# Substitutions in an antibody against acylphosphatase

The target is acylphosphatase from Bacillaceae: MSELSAHLLVSGRVQGVGFRFTTQQKANEIGVVGWVKNNPDGRVEIEVEGDVESVYTFIDAIKAGPSPSAKVEDVDIDVSEEITGYRSFKITN

The starting antibody Fv, numbered sequentially along each chain, is: VH: QVQLQESGPGLVKPSETLSLTCTVSGFSGKKYKDHWVRQAPGKGLEWLGVIDEDRSTNYNTPFTSRLTISVDTSKNQFSLKLSSVTAADTAVYYCARQDSDFRTHWGQGTLVTVSS VL: EIVLTQSPDFQSVTPKEKVTITCRASQSVLYGLHWYQQKPDQSPKLLIKHASTRLSGIPSRFSGSGSGTDFTLTINSLEAEDAATYYCQQILEYPLTFGQGTKLEIK

Co-folded model of the target and the binder:
């Protein structure tokens, strides 16, 4: 298994606390691509692609809370081998 | 609906080759992995090997010298050959296809008995 | 090769009770662990992918947790139809391996 995609919906105190910025920094450190955005319902939505270990490491980082100001209460995760082919990790919205 | 069906002889003599075919219908994805798994009577599941859509194979260590997994994409089939069988190879043999979302579609299994 | 050890091997349980099955890996598999259910005379059925993600159509009473070497499958309110053998499988590296199985029976 060479690459994975994961879709994450993150609940908790995750908006207005630097979460998206620190998520992008963590993604760049790990070497994964995709995007992060705030949803109107208060959750943060993430899509991430990379090699298997990097995606799993990224999931760990999100569950632990990438920002000291954030409090992650739940992460809904769906993993797939379908790759969109993002070239960077972007904040969208 | 995705369906997998194992076919092949239910009885094989010791020292001969066990040969099974899995026919896949109703599958539309481009990226998948095809597995063979067996289960001896009253025992647990044993992974035998896999073939990817690009024909890459990986076999469980005890089977590397005896096992061949192959595909025929024109017939939507993949196959198992296990050479030099003994009574220890008596088991229910399952074929399975894992799609890109990690949904796994299993055949119903076929019992193969190795007996003289 | 990564060895998966399940506990318990066998459990007789009362309906509506909470059931916990554990799977311990000989080395880290990160999140690369699946849970299967196999009823008598049936094919295995994938319940949980990647440690915690329930497949569509799987009842919400089933949940998975853990990462690394220690994993848990939980059935929060056992139903009679849940009598089966449960297997963990690691999918991080070849050869893929299964745990030895945990058989659940109804009292």
């Amino acid at each position: 298994m060479s690459e994975l995609s994961a879709h994450l919906l993150v609940s908790g105190r995750v908006q207005g606390v630097g979460f998206r910025f620190t998520t992008q920094q963590k993604a760049n450190e790990i070497g994964v691509v995709g995007w992060v955005k705030n949803n109107p319902d208060g959750r943060v939505e993430i899509e991430v692609e990379g090699d298997v270990e990097s995606v799993y490491t990224f999931i760990d980082a999100i569950k632990a809370g990438p920002s000291p100001s954030a409090k992650v209460e739940d992460v809904d995760i769906d993993v797939s081998e379908e790759i969109t082919g993002y070239r960077s990790f972007k904040i969208t919205n | 609906q995705v369906q997998l069906q194992e076919s092949g002889p239910g009885l094989v003599k010791p020292s001969e080759t066990l040969s099974l075919t899995c026919t896949v219908s109703g599958f539309s994805g481009k990226k998948y992995k095809d597995h063979w798994v067996r289960q001896a009577p009253g025992k647990g599941l044993e992974w035998l090997g896999v073939i990817d859509e690009d024909r890459s194979t990986n076999y469980n260590t005890p089977f590397t010298s005896r096992l061949t997994i192959s595909v025929d994409t024109s017939k939507n089939q993949f196959s198992l050959k296990l050479s030099s069988v003994t009574a220890a190879d008596t088991a229910v043999y399952y074929c399975a296809r894992q799609d890109s979302d990690f949904r796994t579609h299993w055949g119903q299994g076929t019992l193969v008995t190795v007996s003289s | 090769e990564i060895v998966l050890t399940q506990s318990p091997d066998f459990q007789s349980v009362t309906p509506k009770e909470k059931v916990t099955i554990t799977c311990r890996a000989s080395q880290s598999v990160l999140y690369g662990l699946h849970w299967y259910q196999q009823k008598p005379d049936q094919s295995p059925k994938l319940l949980i992918k990647h440690a915690s993600t329930r497949l569509s159509g799987i009842p919400s009473r089933f949940s998975g947790s853990g990462s690394g070497t220690d994993f848990t499958l939980t059935i929060n309110s056992l139903e009679a139809e849940d009598a089966a053998t449960y297997y963990c499988q690691q999918i991080l590296e070849y050869p893929l391996t299964f745990g030895q199985g945990t058989k659940l029976e109804i009292k």

All structures and binding effects here are computed rather than measured, so they may be mistaken.

## 1. VH F102→Y / VL Y31→F

VH F102 rests against target L4, V79, S80 and E81, while VL Y31 touches target Y56 and I59 and hydrogen-bonds to D60. What does VH F102→Y / VL Y31→F do to binding?

Predicted binding falls far below that of the start, with no reliable pose. One ring gains a hydroxyl and the other loses one, and either change could be responsible.

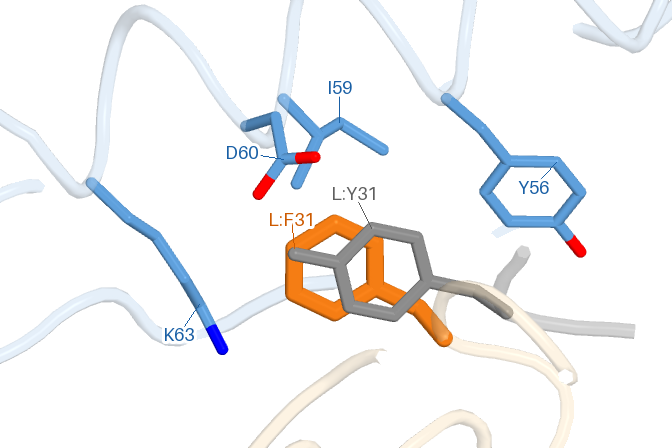
VL Y31→F near target Y56, I59, D60 and K63, with the old side chain gray, the new one orange and target residues blue. These views use one predicted model apiece and draw its polar contacts as dashes; the text counts only contacts that most of the models share.

## 2. VL I91→V

VL I91 only grazes target M1 and Y56. If we swap in I91→V, does the binder hold on any differently?

Yes, it is predicted to lose some hold, and its placement becomes uncertain. Valine is just one carbon smaller, and such faint contacts do not explain the loss.

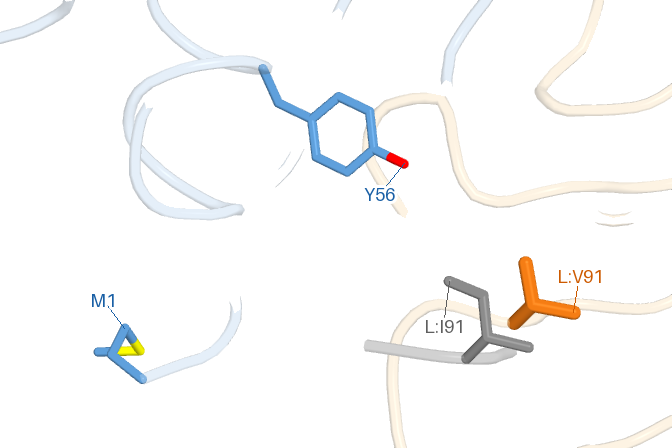
VL I91→V beside target M1 and Y56.

## 3. VL Y31→H / VL T53→F

VL Y31 lies against the target's helix, and VL T53 hydrogen-bonds to the backbone of target I77. Say we engineer Y31→H / T53→F: gain, loss or no real change?

A predicted loss, without a dependable pose. Histidine has less reach than tyrosine and phenylalanine lacks threonine's hydroxyl, so both could contribute.

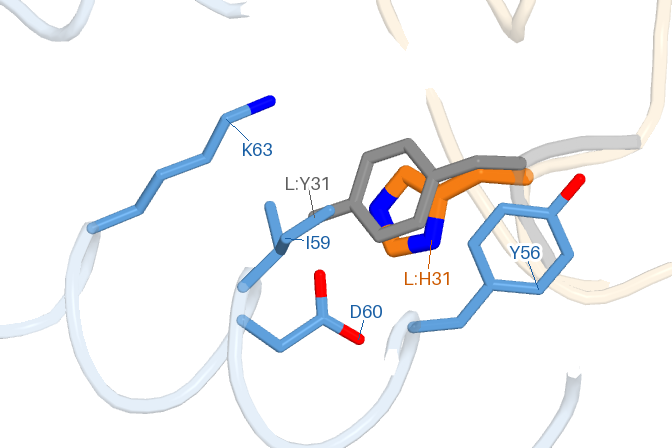
VL Y31→H with target Y56, I59, D60 and K63.

## 4. VL G32→N

VL G32, in CDR-L1, just brushes target Y56. How does G32→N affect binding?

Predicted binding is greatly reduced, and no clear binding arrangement emerges. The loop may need glycine's small size or its backbone flexibility.

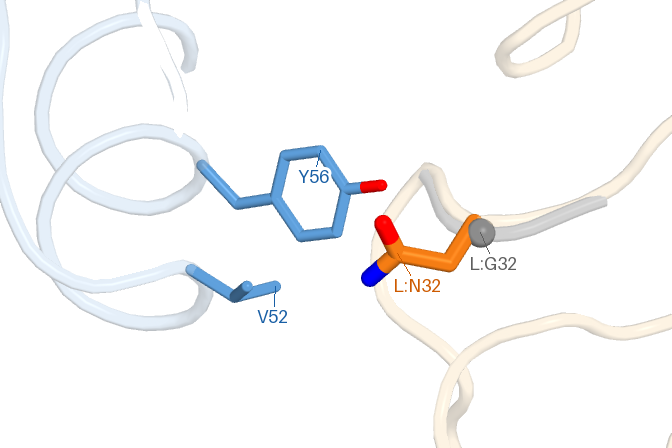
VL G32→N laid onto the earlier pose, near target V52 and Y56.

## 5. VH S100→N / VH F102→V

In CDR-H3, VH S100 hydrogen-bonds to target S80, E81 and E82, beside the patch VH F102 covers. Does S100→N / F102→V change the binder's grip?

Yes, the modelled grip is much weaker, and the pose is unresolved. Valine probably cannot cover the surface that the ring does, though asparagine may share the blame.

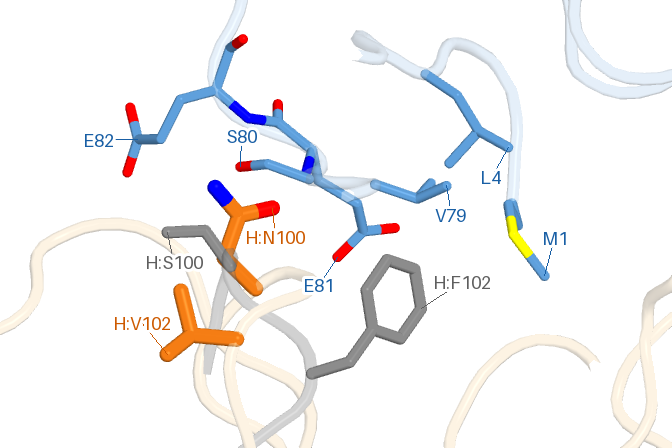
VH S100→N / F102→V laid onto the earlier pose, with target L4, V79, S80, E81 and E82.

## 6. VL L30→R

VL L30 leans on E53 and Y56 of the target's helix. Suppose we introduce L30→R: does binding rise, fall or stay level?

It rises in the prediction, and this replaces the start as the best design so far. Arginine keeps the contact with target Y56, forms salt bridges with E53 and D60, and hydrogen-bonds to T57. A positive charge between two acidic residues probably outweighs the loss of a hydrogen bond from VL H50 to target Y56.

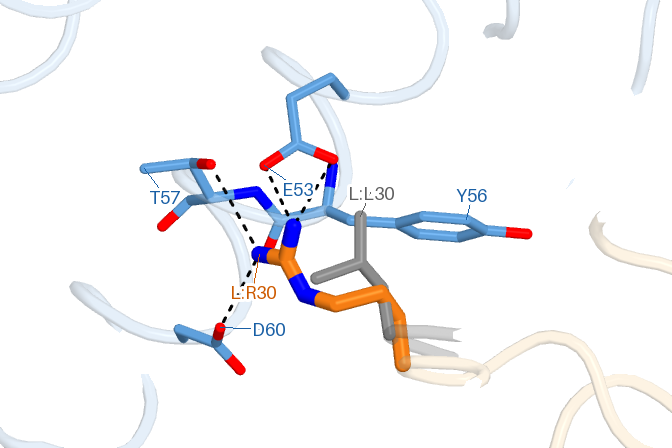
VL L30→R with target E53, Y56, T57 and D60.

## 7. VL R30→E

VL R30 now bridges target E53 and D60. What is the consequence of R30→E?

Computed binding is far weaker than with arginine, and no trustworthy pose remains. Those two acidic residues likely repel the glutamate.

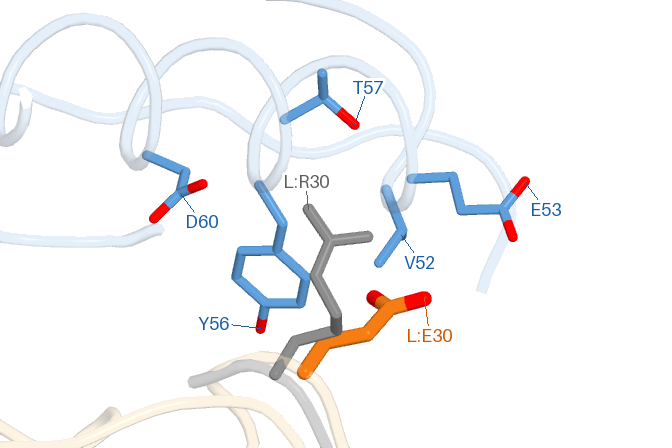
VL R30→E with target E53, Y56, T57 and D60.

## 8. VL Y31→I

In the best design so far, VL Y31 lies across target Y56, I59, D60 and K63, hydrogen-bonding to D60. With Y31→I, does the binder hold on differently?

Yes, it is expected to lose much of its hold, and its new contacts are uncertain. Isoleucine has neither ring nor hydroxyl, which suggests that hydrophobicity alone is insufficient here.

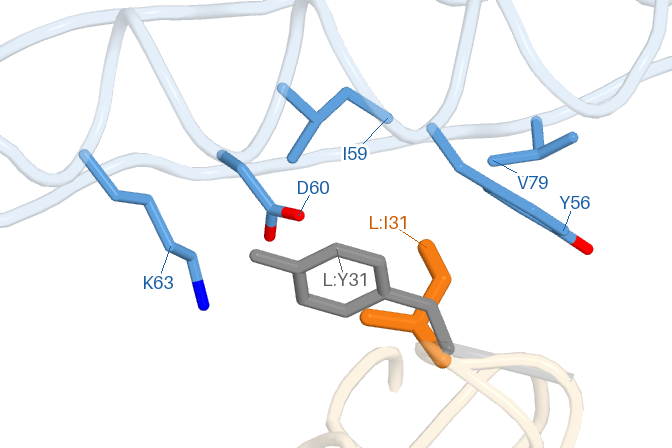
VL Y31→I laid onto the earlier pose, with target Y56, I59, D60 and K63.

## 9. VH S100→D / VL R30→S

VH S100 hydrogen-bonds to target E82, and VL R30 pairs with target E53 and D60. Say we make VH S100→D / VL R30→S: gain, loss or neither?

A large predicted loss, with no settled pose. Aspartate would bring a negative charge near target E82, while serine cannot form arginine's salt bridges. Their effects cannot be separated here.

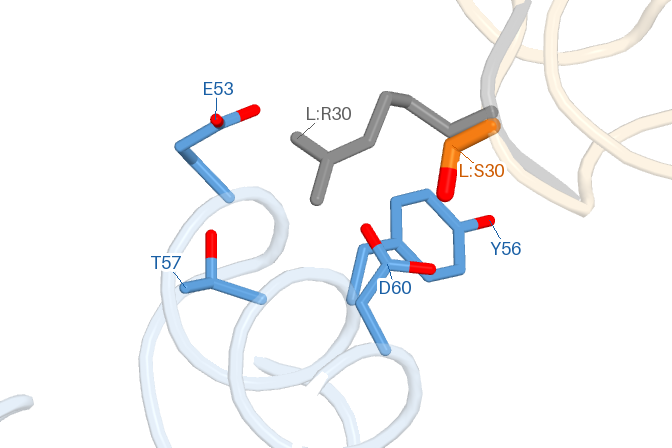
VL R30→S laid onto the earlier pose, with target E53, Y56, T57 and D60.

## 10. VH K33→V

VH K33, in CDR-H1, forms a salt bridge with target E81. What does K33→V mean for binding?

Predicted binding drops sharply, and the antibody cannot be placed reliably. Valine is short and uncharged, so the missing salt bridge is the likely cause.

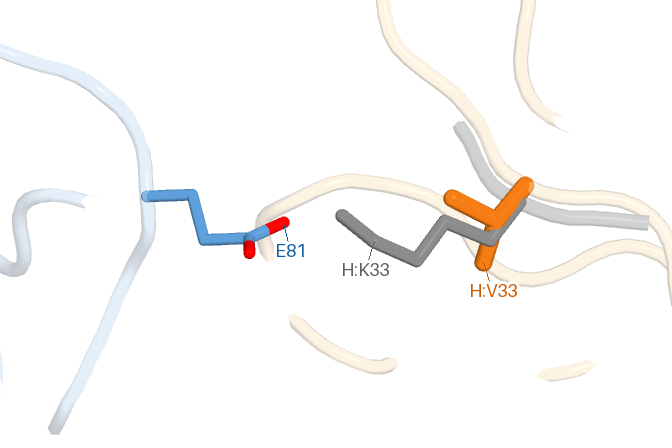
VH K33→V laid onto the earlier pose, beside target E81.

## 11. VL Y31→N

VL Y31 spans the target's helix from Y56 to K63 and hydrogen-bonds to D60. If we swap in Y31→N, does the hold change?

Yes, the computed hold is far weaker, and the pose is in doubt. Asparagine can hydrogen-bond, but probably cannot match tyrosine's reach and broad surface.

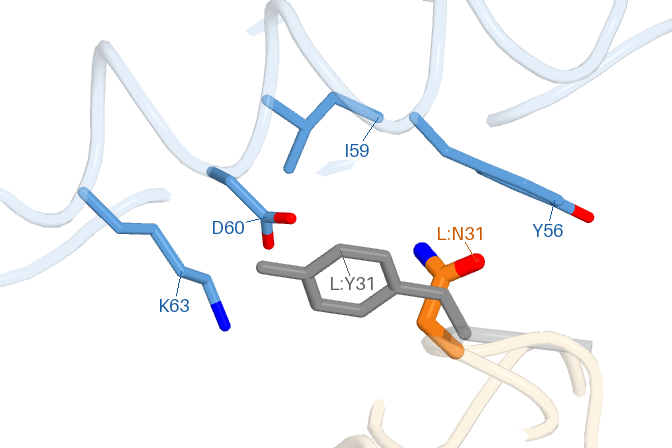
VL Y31→N laid onto the earlier pose, with target Y56, I59, D60 and K63.

## 12. VH S100→R / VL A51→V

VH S100 hydrogen-bonds to target E82 and, through its backbone, to S80 and E81. VL A51, in CDR-L2, makes no lasting target contact. Is VH S100→R / VL A51→V a gain, a loss or no real change?

A large predicted gain, and both substitutions join VL R30 in the best design so far. Arginine keeps the backbone bonds and forms a salt bridge with target E82. Valine makes no lasting contact either, but VL K49 regains a hydrogen bond to the backbone of target V79, also seen in the start. The new charge pair could help, as could a subtle effect of valine on its loop.

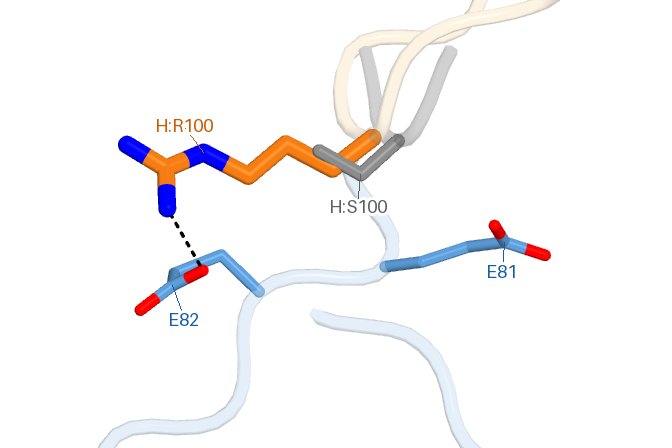
VH S100→R with target E81 and E82.

## 13. VH R100→S / VH D101→W

VH R100 pairs with target E82, and VH D101 hydrogen-bonds to target S80. How does binding respond to R100→S / D101→W?

Predicted binding is enhanced, making this the best design so far. Tryptophan lies across target D78, S80 and E82. Serine trades the salt bridge for a hydrogen bond, while the backbone bond to target S80 and a contact between VL L92 and target Y56 disappear.

With serine restored, the arginine is evidently dispensable in this setting. A plausible reason for the gain is that a broad, neutral ring replaces a negative charge between two acidic target residues.

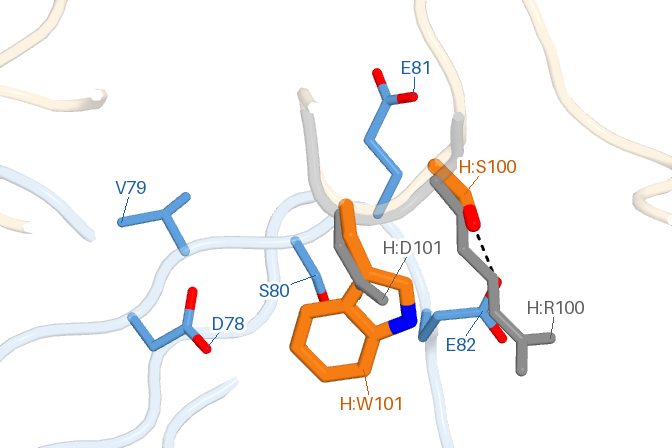
VH R100→S / D101→W with target D78, V79, S80, E81 and E82.

## 14. VL G32→L

VL G32 makes only glancing contact with target Y56. Does the binder grip any differently with G32→L?

Yes, its predicted grip is far weaker. Leucine does settle against target Y56, but VL Y31 loses contact with target K63, VL T53 with target D78, and VL K49 loses its hydrogen bond to target V79. As with asparagine, a side chain here seems to disturb the surrounding fit.

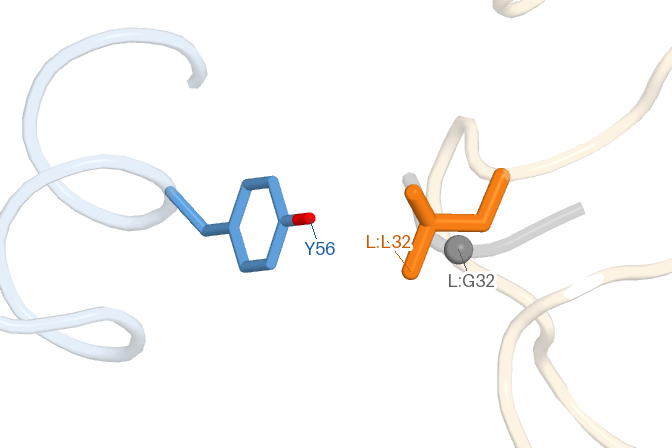
VL G32→L beside target Y56.

## 15. VL R30→K / VL T53→D

VL R30 bridges target E53 and D60, while VL T53 touches target D78 and hydrogen-bonds to the I77 backbone. Say we engineer R30→K / T53→D: gain, loss or no real change?

A large predicted loss. Lysine keeps target E53 and Y56 but misses D60, and aspartate gives up the backbone bond while sitting near the like-charged target D78. Both changes plausibly hurt, even though VL L92 touches target Y56 again.

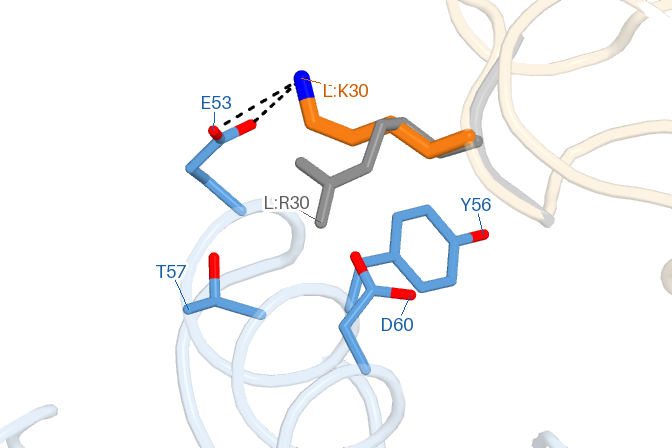
VL R30→K with target E53, Y56, T57 and D60.

## What this target wants from a binder

Design 13 is the best overall, with predicted binding far better than the start. It carries VH D101→W / VL L30→R / VL A51→V: VH: QVQLQESGPGLVKPSETLSLTCTVSGFSGKKYKDHWVRQAPGKGLEWLGVIDEDRSTNYNTPFTSRLTISVDTSKNQFSLKLSSVTAADTAVYYCARQDSWFRTHWGQGTLVTVSS VL: EIVLTQSPDFQSVTPKEKVTITCRASQSVRYGLHWYQQKPDQSPKLLIKHVSTRLSGIPSRFSGSGSGTDFTLTINSLEAEDAATYYCQQILEYPLTFGQGTKLEIK

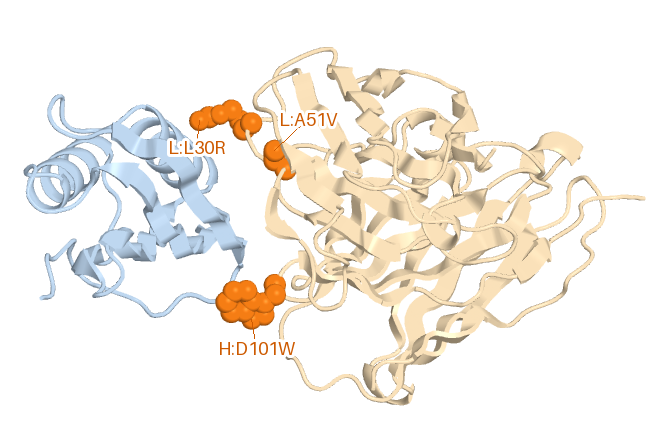
The final complex, with the target pale blue, the binder pale orange and side chains that differ from the start as orange spheres.

The predictions favor positive charges and aromatic rings against this acidic surface. On the target's helix, they prefer arginine at VL 30 to reach both E53 and D60, and tyrosine at VL 31 to pack and hydrogen-bond.

Along the target's strand and adjoining loop, from I77 to E82, they favor the rings of VH W101 and F102, with VH K33 pairing with target E81 and VL K49 with target D78. VL T53, VH K31 and VH S100 hydrogen-bond to the target's backbone, and arginine also appears compatible at VH 100. VL V51 is carried along, but its own contribution is not isolated.

The predictions argue against acidic residues at VL 30 and, less certainly, at VL 53, VH 100 and VH 101. They also disfavor shortening VL I91, replacing VL Y31 or VH K33, and adding bulk at VL G32.